# A nanobody against CheD, edit by edit

The target is CheD, a probable chemoreceptor glutamine deamidase. The site spans a stretch of β-sheet, neighbouring helices and nearby loops, mixing hydrophobic patches with charged side chains.

Target sequence: MDASSAGRIRVGVADMAVTADGRPIVTSGLGSCVAIAVHDGSGVAGLLHAMLPEAPPDVDQPPKYVDSGVDALLSELRSLGADPDGYTAKVAGGASMLDLGNGSPVGDKNVAAAKSVLSEVGMTVAAAETGGEAGRSVTLDSRTGALTIKRVDSEETTI

Starting nanobody (VHH): EVQLLESGGGLVQAGDSLRLSCAASGRTFSILSMGWFRQAPGKEREFVAAIGVITGITYYADSVKGRFTISRDNAKNTVYLQMNSLKPEDTAIYYCAAAEAIILSSNGVAENFDYWGQGTQVTVSS

In silico complex, binder last:
């Protein structure tokens, strides 16, 4: 069995994963959801796929929300020995659906929350591909921190 | 290599409780997540619950929230699934799984888990 067929970690909606073993972490289905990738510069990396910007007080699924999800992501990175001085954050997603009459596009709120939450913990977004109207999937290279983004309407972009 | 051995399955009546155990042996220091999946006849294997080995963070499928509790005894390299208020719909083979990555997912992706037990049958009669 070749390593490529079993060699990636898949993150679903409202989920996250963290690794130090070199496997890429992938997620798809980024409509209005955001993916937040953090890499520590030394091969410890995590990917969060959040749906909503702000958790309720009694959150039972931290990765569903940007604020609680980032807290969980950073906690799990530290549990693997990640170096917070080396953290780089990247954000993808936050698209708007084609029914543009809505008064509260959650995609924009998710992107704003990602930037605000990361700033509160002392990080800036090093690169981002957010907004627009196209769905995305992403692959985080856990060894390097490179984030490859495939949009349904265009070619791949790596940031 | 890691081996996982489930125990505690059986036949119970609806409303009863049952506790499953999964003992890990071998190179267990590499395991960062452990969890449970189940498979009813004719259905795909579905996620039940998972626990982070280091942080103790737990996840549950929506269908079992409030009824099932996953826990771990690190000294014994064992995880438990306490199943309360069992329903006929909980009837399945329950599989223990372990991963060399931290996997925190209520939607459970079985391919993220590197090691699997043989399974233990749970049957809930009405």
């Amino acid at each position: 069995m070749d390593a490529s067929s079993a060699g990636r970690i898949r993150v679903g909606v409202a989920d996250m994963a963290v690794t130090a073993d070199g496997r890429p972490i992938v997620t798809s289905g980024l409509g209005s959801c955001v993916a937040i990738a953090v890499h520590d510069g030394s091969g410890v990396a995590g990917l969060l796929h959040a749906m909503l910007p702000e958790a309720p007080p009694d959150v039972d699924q931290p990765p569903k929300y940007v604020d609680s999800g980032v807290d969980a992501l950073l906690s799990e990175l530290r549990s693997l020995g990640a170096d917070p001085d080396g953290y780089t954050a990247k954000v993808a997603g936050g698209a708007s659906m084609l029914d543009l009459g809505n008064g509260s596009p959650v995609g924009d709120k998710n992107v704003a929350a990602a930037k605000s939450v990361l700033s509160e913990v002392g990080m800036t977004v090093a690169a981002a591909e957010t907004g627009g109207e196209a769905g995305r999937s992403v692959t985080l290279d856990s060894r390097t921190g490179a984030l490859t983004i495939k949009r349904v309407d265009s070619e791949e972009t790596t940031i | 290599e890691v081996q996982l051995l489930e125990s505690g399955g059986g036949l119970v009546q609806a409303g009863d409780s049952l506790r499953l155990s999964c003992a890990a042996s071998g190179r267990t220091f590499s395991i960062l997540s452990m969890g449970w999946f189940r498979q009813a006849p004719g259905k795909e294997r579905e996620f039940v619950a998972a626990i982070g080995v280091i942080t103790g963070i737990t996840y549950y499928a929506d269908s079992v929230k409030g009824r099932f509790t996953i826990s771990r005894d690190n000294a014994k390299n064992t995880v438990y699934l306490q199943m309360n208020s069992l329903k006929p719909e909980d009837t399945a083979i329950y599989y223990c799984a372990a991963a060399e990555a931290i996997i925190l997912s209520s939607n459970g992706v079985a391919e993220n888990f590197d090691y699997w037990g043989q399974g233990t049958q749970v049957t809930v009669s009405s």

Nothing here is measured: structures and effects on binding alike are computational predictions. Residues are numbered sequentially along each chain, without an antibody scheme.

In the starting model, the binder's CDR3 runs along a target strand, while CDR1 and CDR2 meet the helix bearing target Glu76, Ser79 and Leu80. Every edit is in the binder, and each mutant is made from and compared with the incumbent, the best design so far.

## CDR3 and the target's sheet

The mutant carrying A101D and L104I ranks far worse. In the incumbent, binder Ala101 rests against target Ile9, while binder Leu104 pairs its backbone with target Met16 and leans on that residue and target Glu76. The mutant cannot be placed reliably, so its contacts are unknown. A carboxylate beside a hydrophobic residue could be costly, as could branching nearer the paired backbone, but the effects cannot be separated.

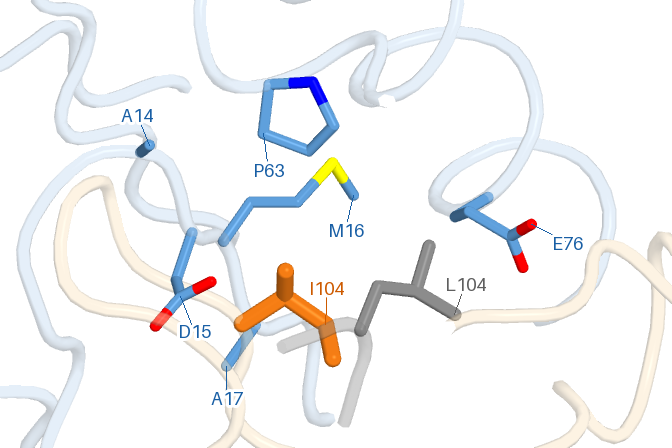
L104I is laid onto the incumbent's pose near target Met16 and Glu76, with the old side chain gray, the new one orange and target residues blue. Here and below, any dashes link polar atoms that lie close in one sampled model; the text goes by what most predictions agree on, which may be fewer bonds.

E100M with N112H also ranks far worse. Binder Glu100 only grazes target Asp21 and Arg23, whereas binder Asn112 fits against target Ile9 and Arg10 and hydrogen-bonds to the latter's backbone. No dependable pose emerges. The larger histidine may misplace that bond, though the methionine could contribute.

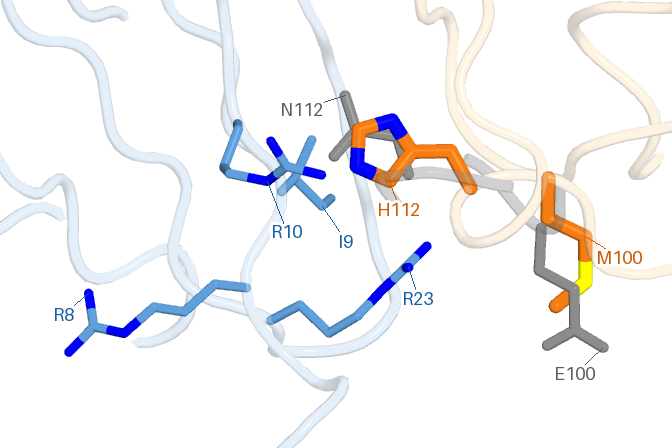
N112H and E100M are shown with target Arg8, Ile9, Arg10 and Arg23.

On its own, N112G ranks far worse. Glycine removes the side chain that both lies against target Ile9 and Arg10 and bonds to the target backbone, and the docking becomes uncertain. This isolated edit suggests that the asparagine helps anchor the loop.

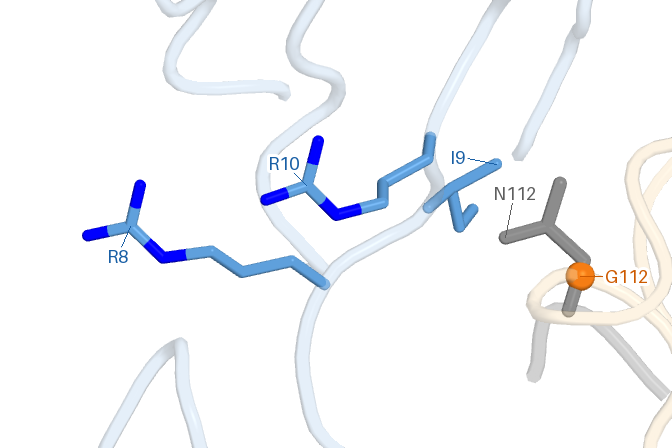
N112G is shown beside target Arg8, Ile9 and Arg10.

Combining T55S and A101V gives a far worse ranking. Binder Thr55 touches and hydrogen-bonds to target Glu76; serine keeps the hydroxyl but drops the methyl. Valine, meanwhile, adds bulk where binder Ala101 meets target Ile9. Without a trustworthy pose, neither lost packing nor crowding can be singled out.

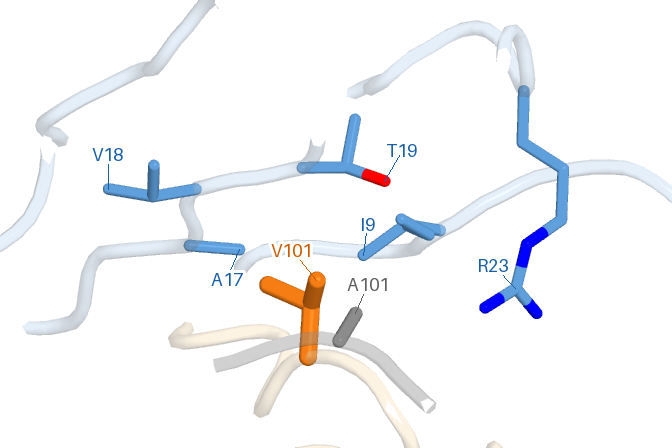
A101V is laid onto the incumbent's pose near target Ile9, Val18 and Thr19.

With N107A and D114Q, the mutant ranks worse. Binder Asn107 merely brushes target Asp15, but binder Asp114 forms a salt bridge with target Arg23. Neutral glutamine cannot supply that charge pairing, which is a plausible cost, although the new pose is unresolved and the alanine may matter too.

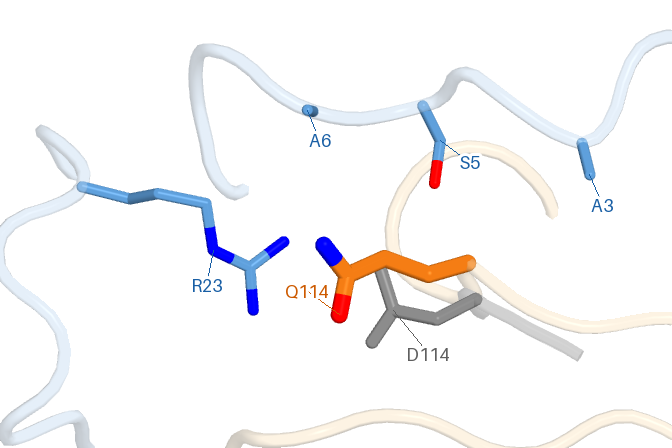
D114Q is shown with target Ala3, Ser5, Ala6 and Arg23.

## CDR1 and the helix

L32K together with G108P ranks far better, and both edits carry forward. Binder Lys32 lies against target Leu80 as the leucine did, and binder position 108 has no lasting target contact before or after. Binder Thr55 even loses its packing against target Glu76, so the contacts do not explain the gain. Lysine may offer its aliphatic stem while leaving its charge in water, and proline may stiffen CDR3, but neither edit is tested alone.

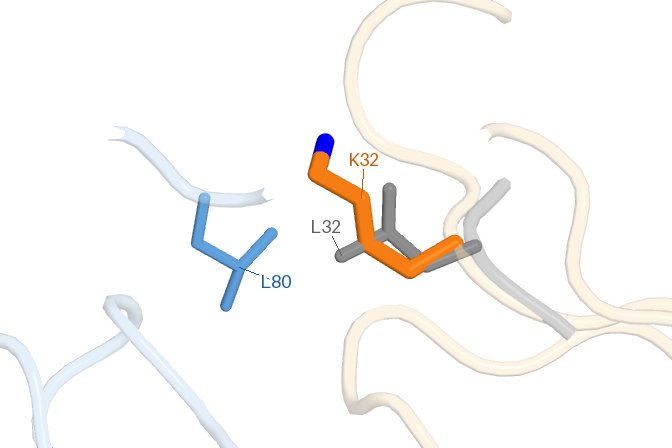
L32K is shown against target Leu80.

## CDR3 between strand and helix

Against this new incumbent, A101G ranks far worse. The methyl of binder Ala101, which met target Ile9, is gone, and the model no longer settles on a placement. Lost hydrophobic contact, a looser backbone or both could be responsible.

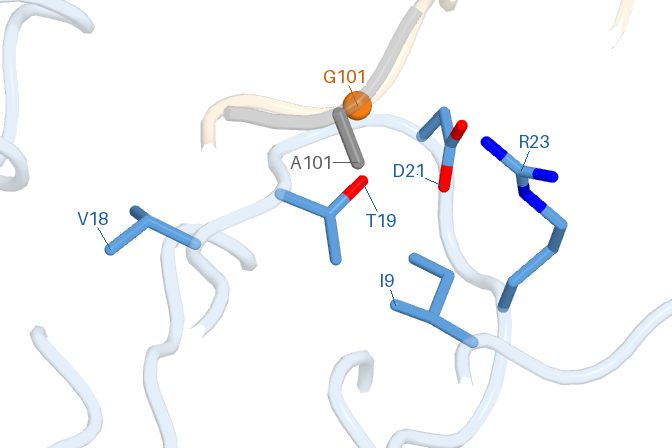
A101G is laid onto the incumbent's pose near target Ile9, Val18 and Thr19.

The pair A101F and D114W ranks far worse. One aromatic ring replaces the methyl beside target Ile9, and another replaces the carboxylate paired with target Arg23. Crowding and a lost salt bridge are reasonable suspects, but there is no reliable complex in which to check them.

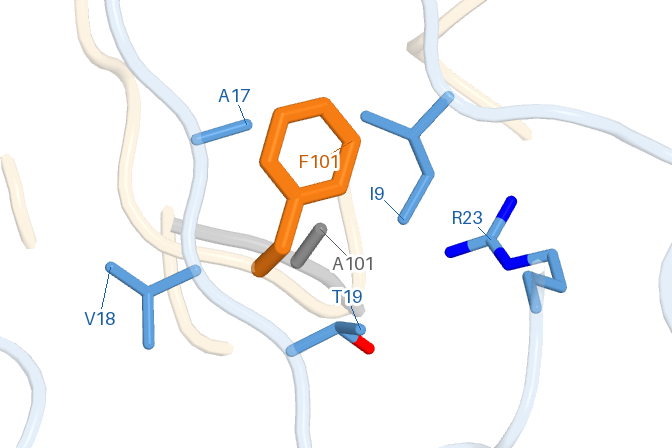
A101F is overlaid on the incumbent's pose beside target Ile9, Thr19 and Arg23.

A101W plus N112T likewise ranks far worse. Both original residues touch target Ile9. Tryptophan demands much more room than alanine, while threonine may not reach the backbone of target Arg10 as asparagine does. The binding mode is uncertain, and either change might suffice.

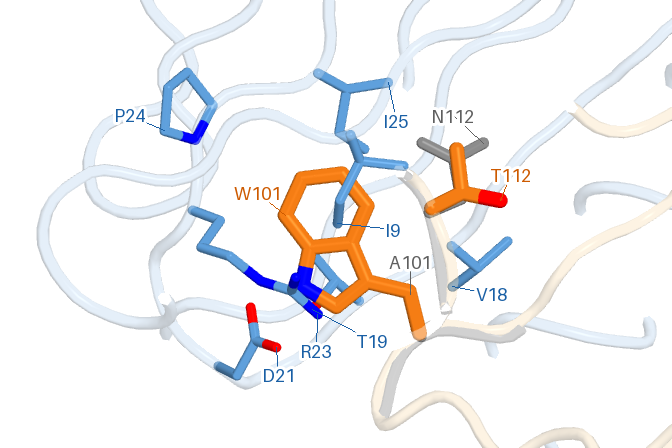
A101W and N112T are laid onto the incumbent's pose near target Ile9, Thr19, Arg23 and Ile25.

For I102F with S105N, the ranking is far worse. Binder Ile102 bridges strand and helix, pairing its backbone with target Val18 while contacting target Glu76 and Leu80. Binder Ser105 sits against target Asp15 and hydrogen-bonds to it. Both replacements are larger and might disturb the close approach that backbone pairing needs, though the mutant's geometry is undetermined.

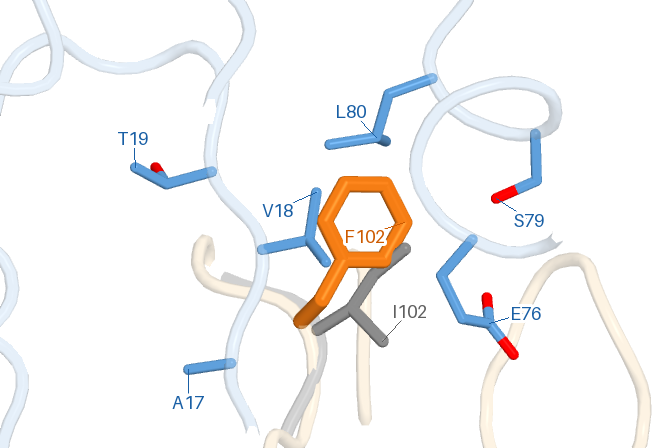
I102F is overlaid on the incumbent's pose among target Val18, Glu76, Ser79 and Leu80.

The single edit S106L ranks far worse. Binder Ser106 hydrogen-bonds to target Gln61 in the incumbent, and the mutant has no well-defined pose. Leucine's side chain cannot make that bond, and its greasy bulk probably suits this polar spot poorly.

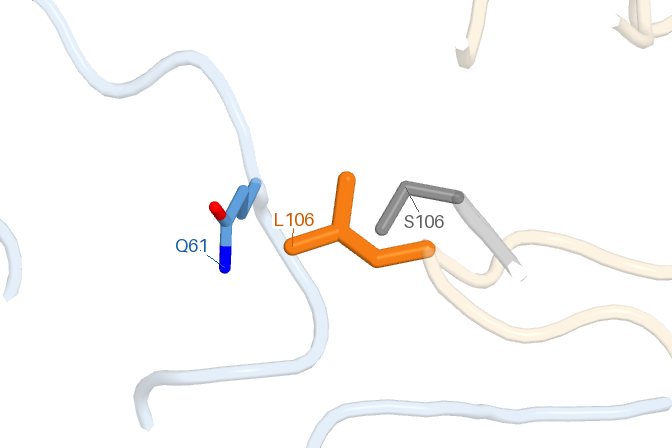
S106L is shown beside target Gln61.

## CDR2 and the flanks of CDR3

I57S with V109A ranks better, and this mutant becomes the incumbent. Binder position 57 skims target Glu76 as either residue, and binder Ala109 contacts target Arg10 as valine did. Binder Thr55 also regains its packing against target Glu76. Trimming hydrophobic bulk beside charged residues may let the loops settle, but the credit belongs to the pair.

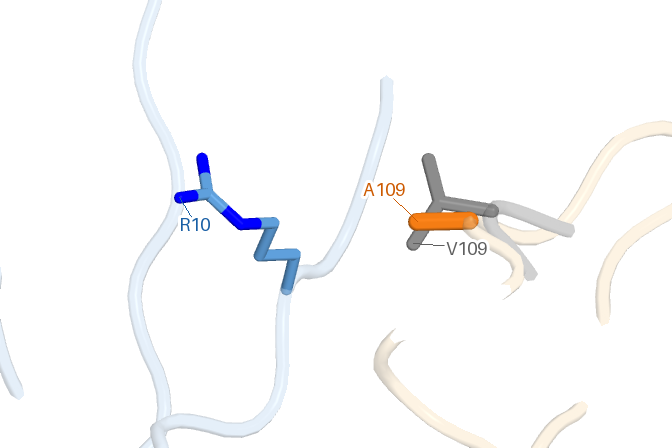
V109A is shown against target Arg10.

The mutant with E100Y and I102M ranks far worse. Binder Glu100 now lies near target Asp21, so tyrosine should remove a like-charge repulsion, yet no credible pose results. Any relief may be outweighed by the ring's bulk, or by flexible methionine replacing the strand-favoring isoleucine at target Val18, Glu76 and Leu80.

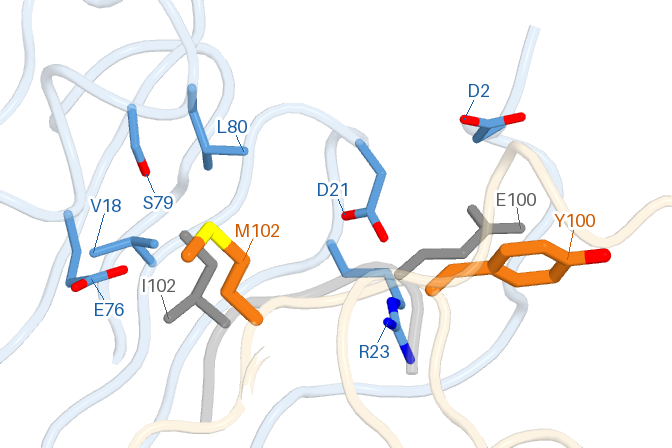
I102M and E100Y are shown with target Val18, Asp21, Arg23, Glu76 and Leu80.

Pairing I54R with A101V yields a worse ranking. Here the pose holds: binder Arg54 meets target Ser79 as isoleucine did, and binder Val101 keeps the contact with target Ile9 while adding target Thr19. Valine can therefore fit in this background, and the contacts do not account for the decline. A tight fit or partial burial of arginine's charge might.

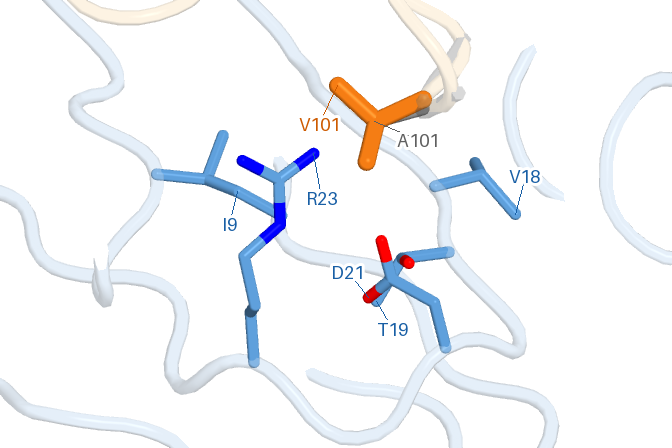
A101V is shown among target Ile9, Val18, Thr19, Asp21 and Arg23.

## The paired strand and its polar end

I102N combined with S106L ranks far worse. Asparagine puts a polar amide where binder Ile102 meets target Leu80, and the placement becomes unreliable. Binder Ser106 is only in glancing contact with target Asp15 and Gln61 in this incumbent, but S106L has already ranked far worse alone, so the asparagine's share is unclear.

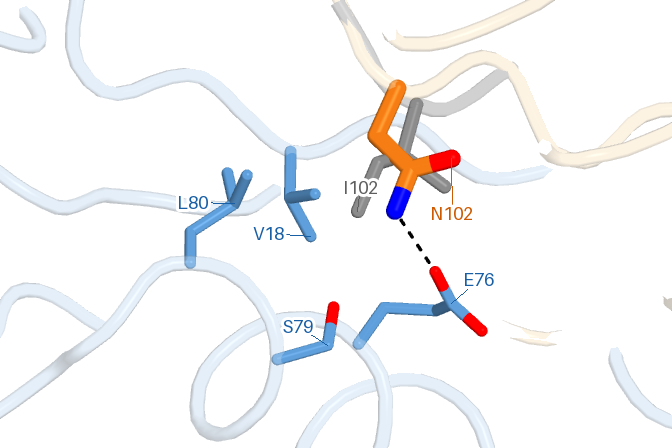
I102N is shown with target Val18, Glu76, Ser79 and Leu80.

S105G alone ranks better and is kept. Binder Ser105 gives up its hydrogen bond and packing with target Asp15, and glycine only brushes target Ala14, Asp15, Gln61 and Pro63. The gains lie elsewhere: binder Tyr59 now meets target Pro63, binder Tyr60 makes a backbone hydrogen bond to target Gln61, and binder Ala101 shifts from target Ile9 to Thr19. A smaller, more flexible residue apparently lets the nanobody reseat, outweighing the local bond.

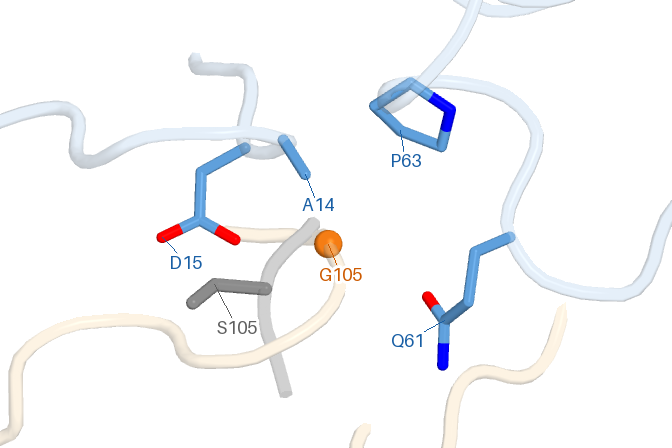
S105G is shown with target Ala14, Asp15, Gln61 and Pro63.

## The interface as a whole

The best design overall carries L32K, I57S, S105G, G108P and V109A. It ranks far better than the start, and its interface is predicted with confidence.

Final sequence: EVQLLESGGGLVQAGDSLRLSCAASGRTFSIKSMGWFRQAPGKEREFVAAIGVITGSTYYADSVKGRFTISRDNAKNTVYLQMNSLKPEDTAIYYCAAAEAIILGSNPAAENFDYWGQGTQVTVSS

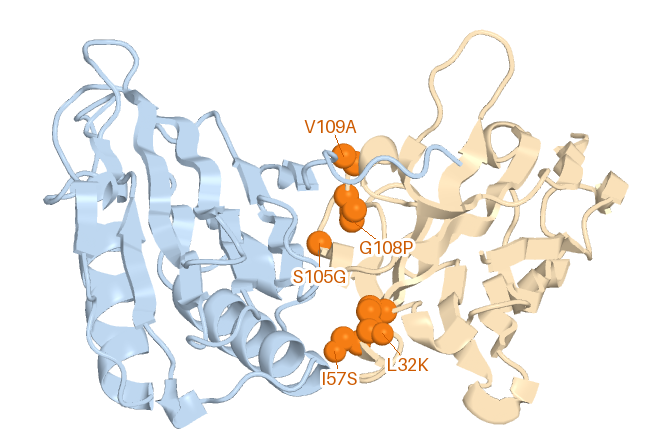
The whole final complex has the target in pale blue and the binder in pale orange, with side chains that differ from the start as orange spheres.

The predictions favor a CDR3 that pairs backbone to backbone with the target strand: binder Ile102, Leu104 and Ser106 with target Val18, Met16 and Ala14, respectively. Aliphatic side chains at binder positions 102 and 104 also reach the helix, although neither is edited alone. Single edits support alanine over glycine at 101, glycine over serine at 105, small polar serine over leucine at 106, and asparagine over glycine at 112.

Around this core, the favored model matches charges, pairing binder Glu111, Asp114 and Lys65 with target Arg10, Arg23 and Asp60. Binder Lys32, Ile54 and Thr55 offer aliphatic surface and a hydroxyl to the helix, while binder Tyr59 lies against target Pro62 and Pro63. Lysine at binder position 32 with proline at 108, and small residues at 57 and 109, are favored as pairs.

For predicted binding, avoid stripping the side chain from binder position 101 or 112, or putting hydrophobic bulk at 106. On the weaker evidence of paired edits, also avoid acidic or aromatic residues at 101, replacing the isoleucine at 102, and removing the negative charge at 114.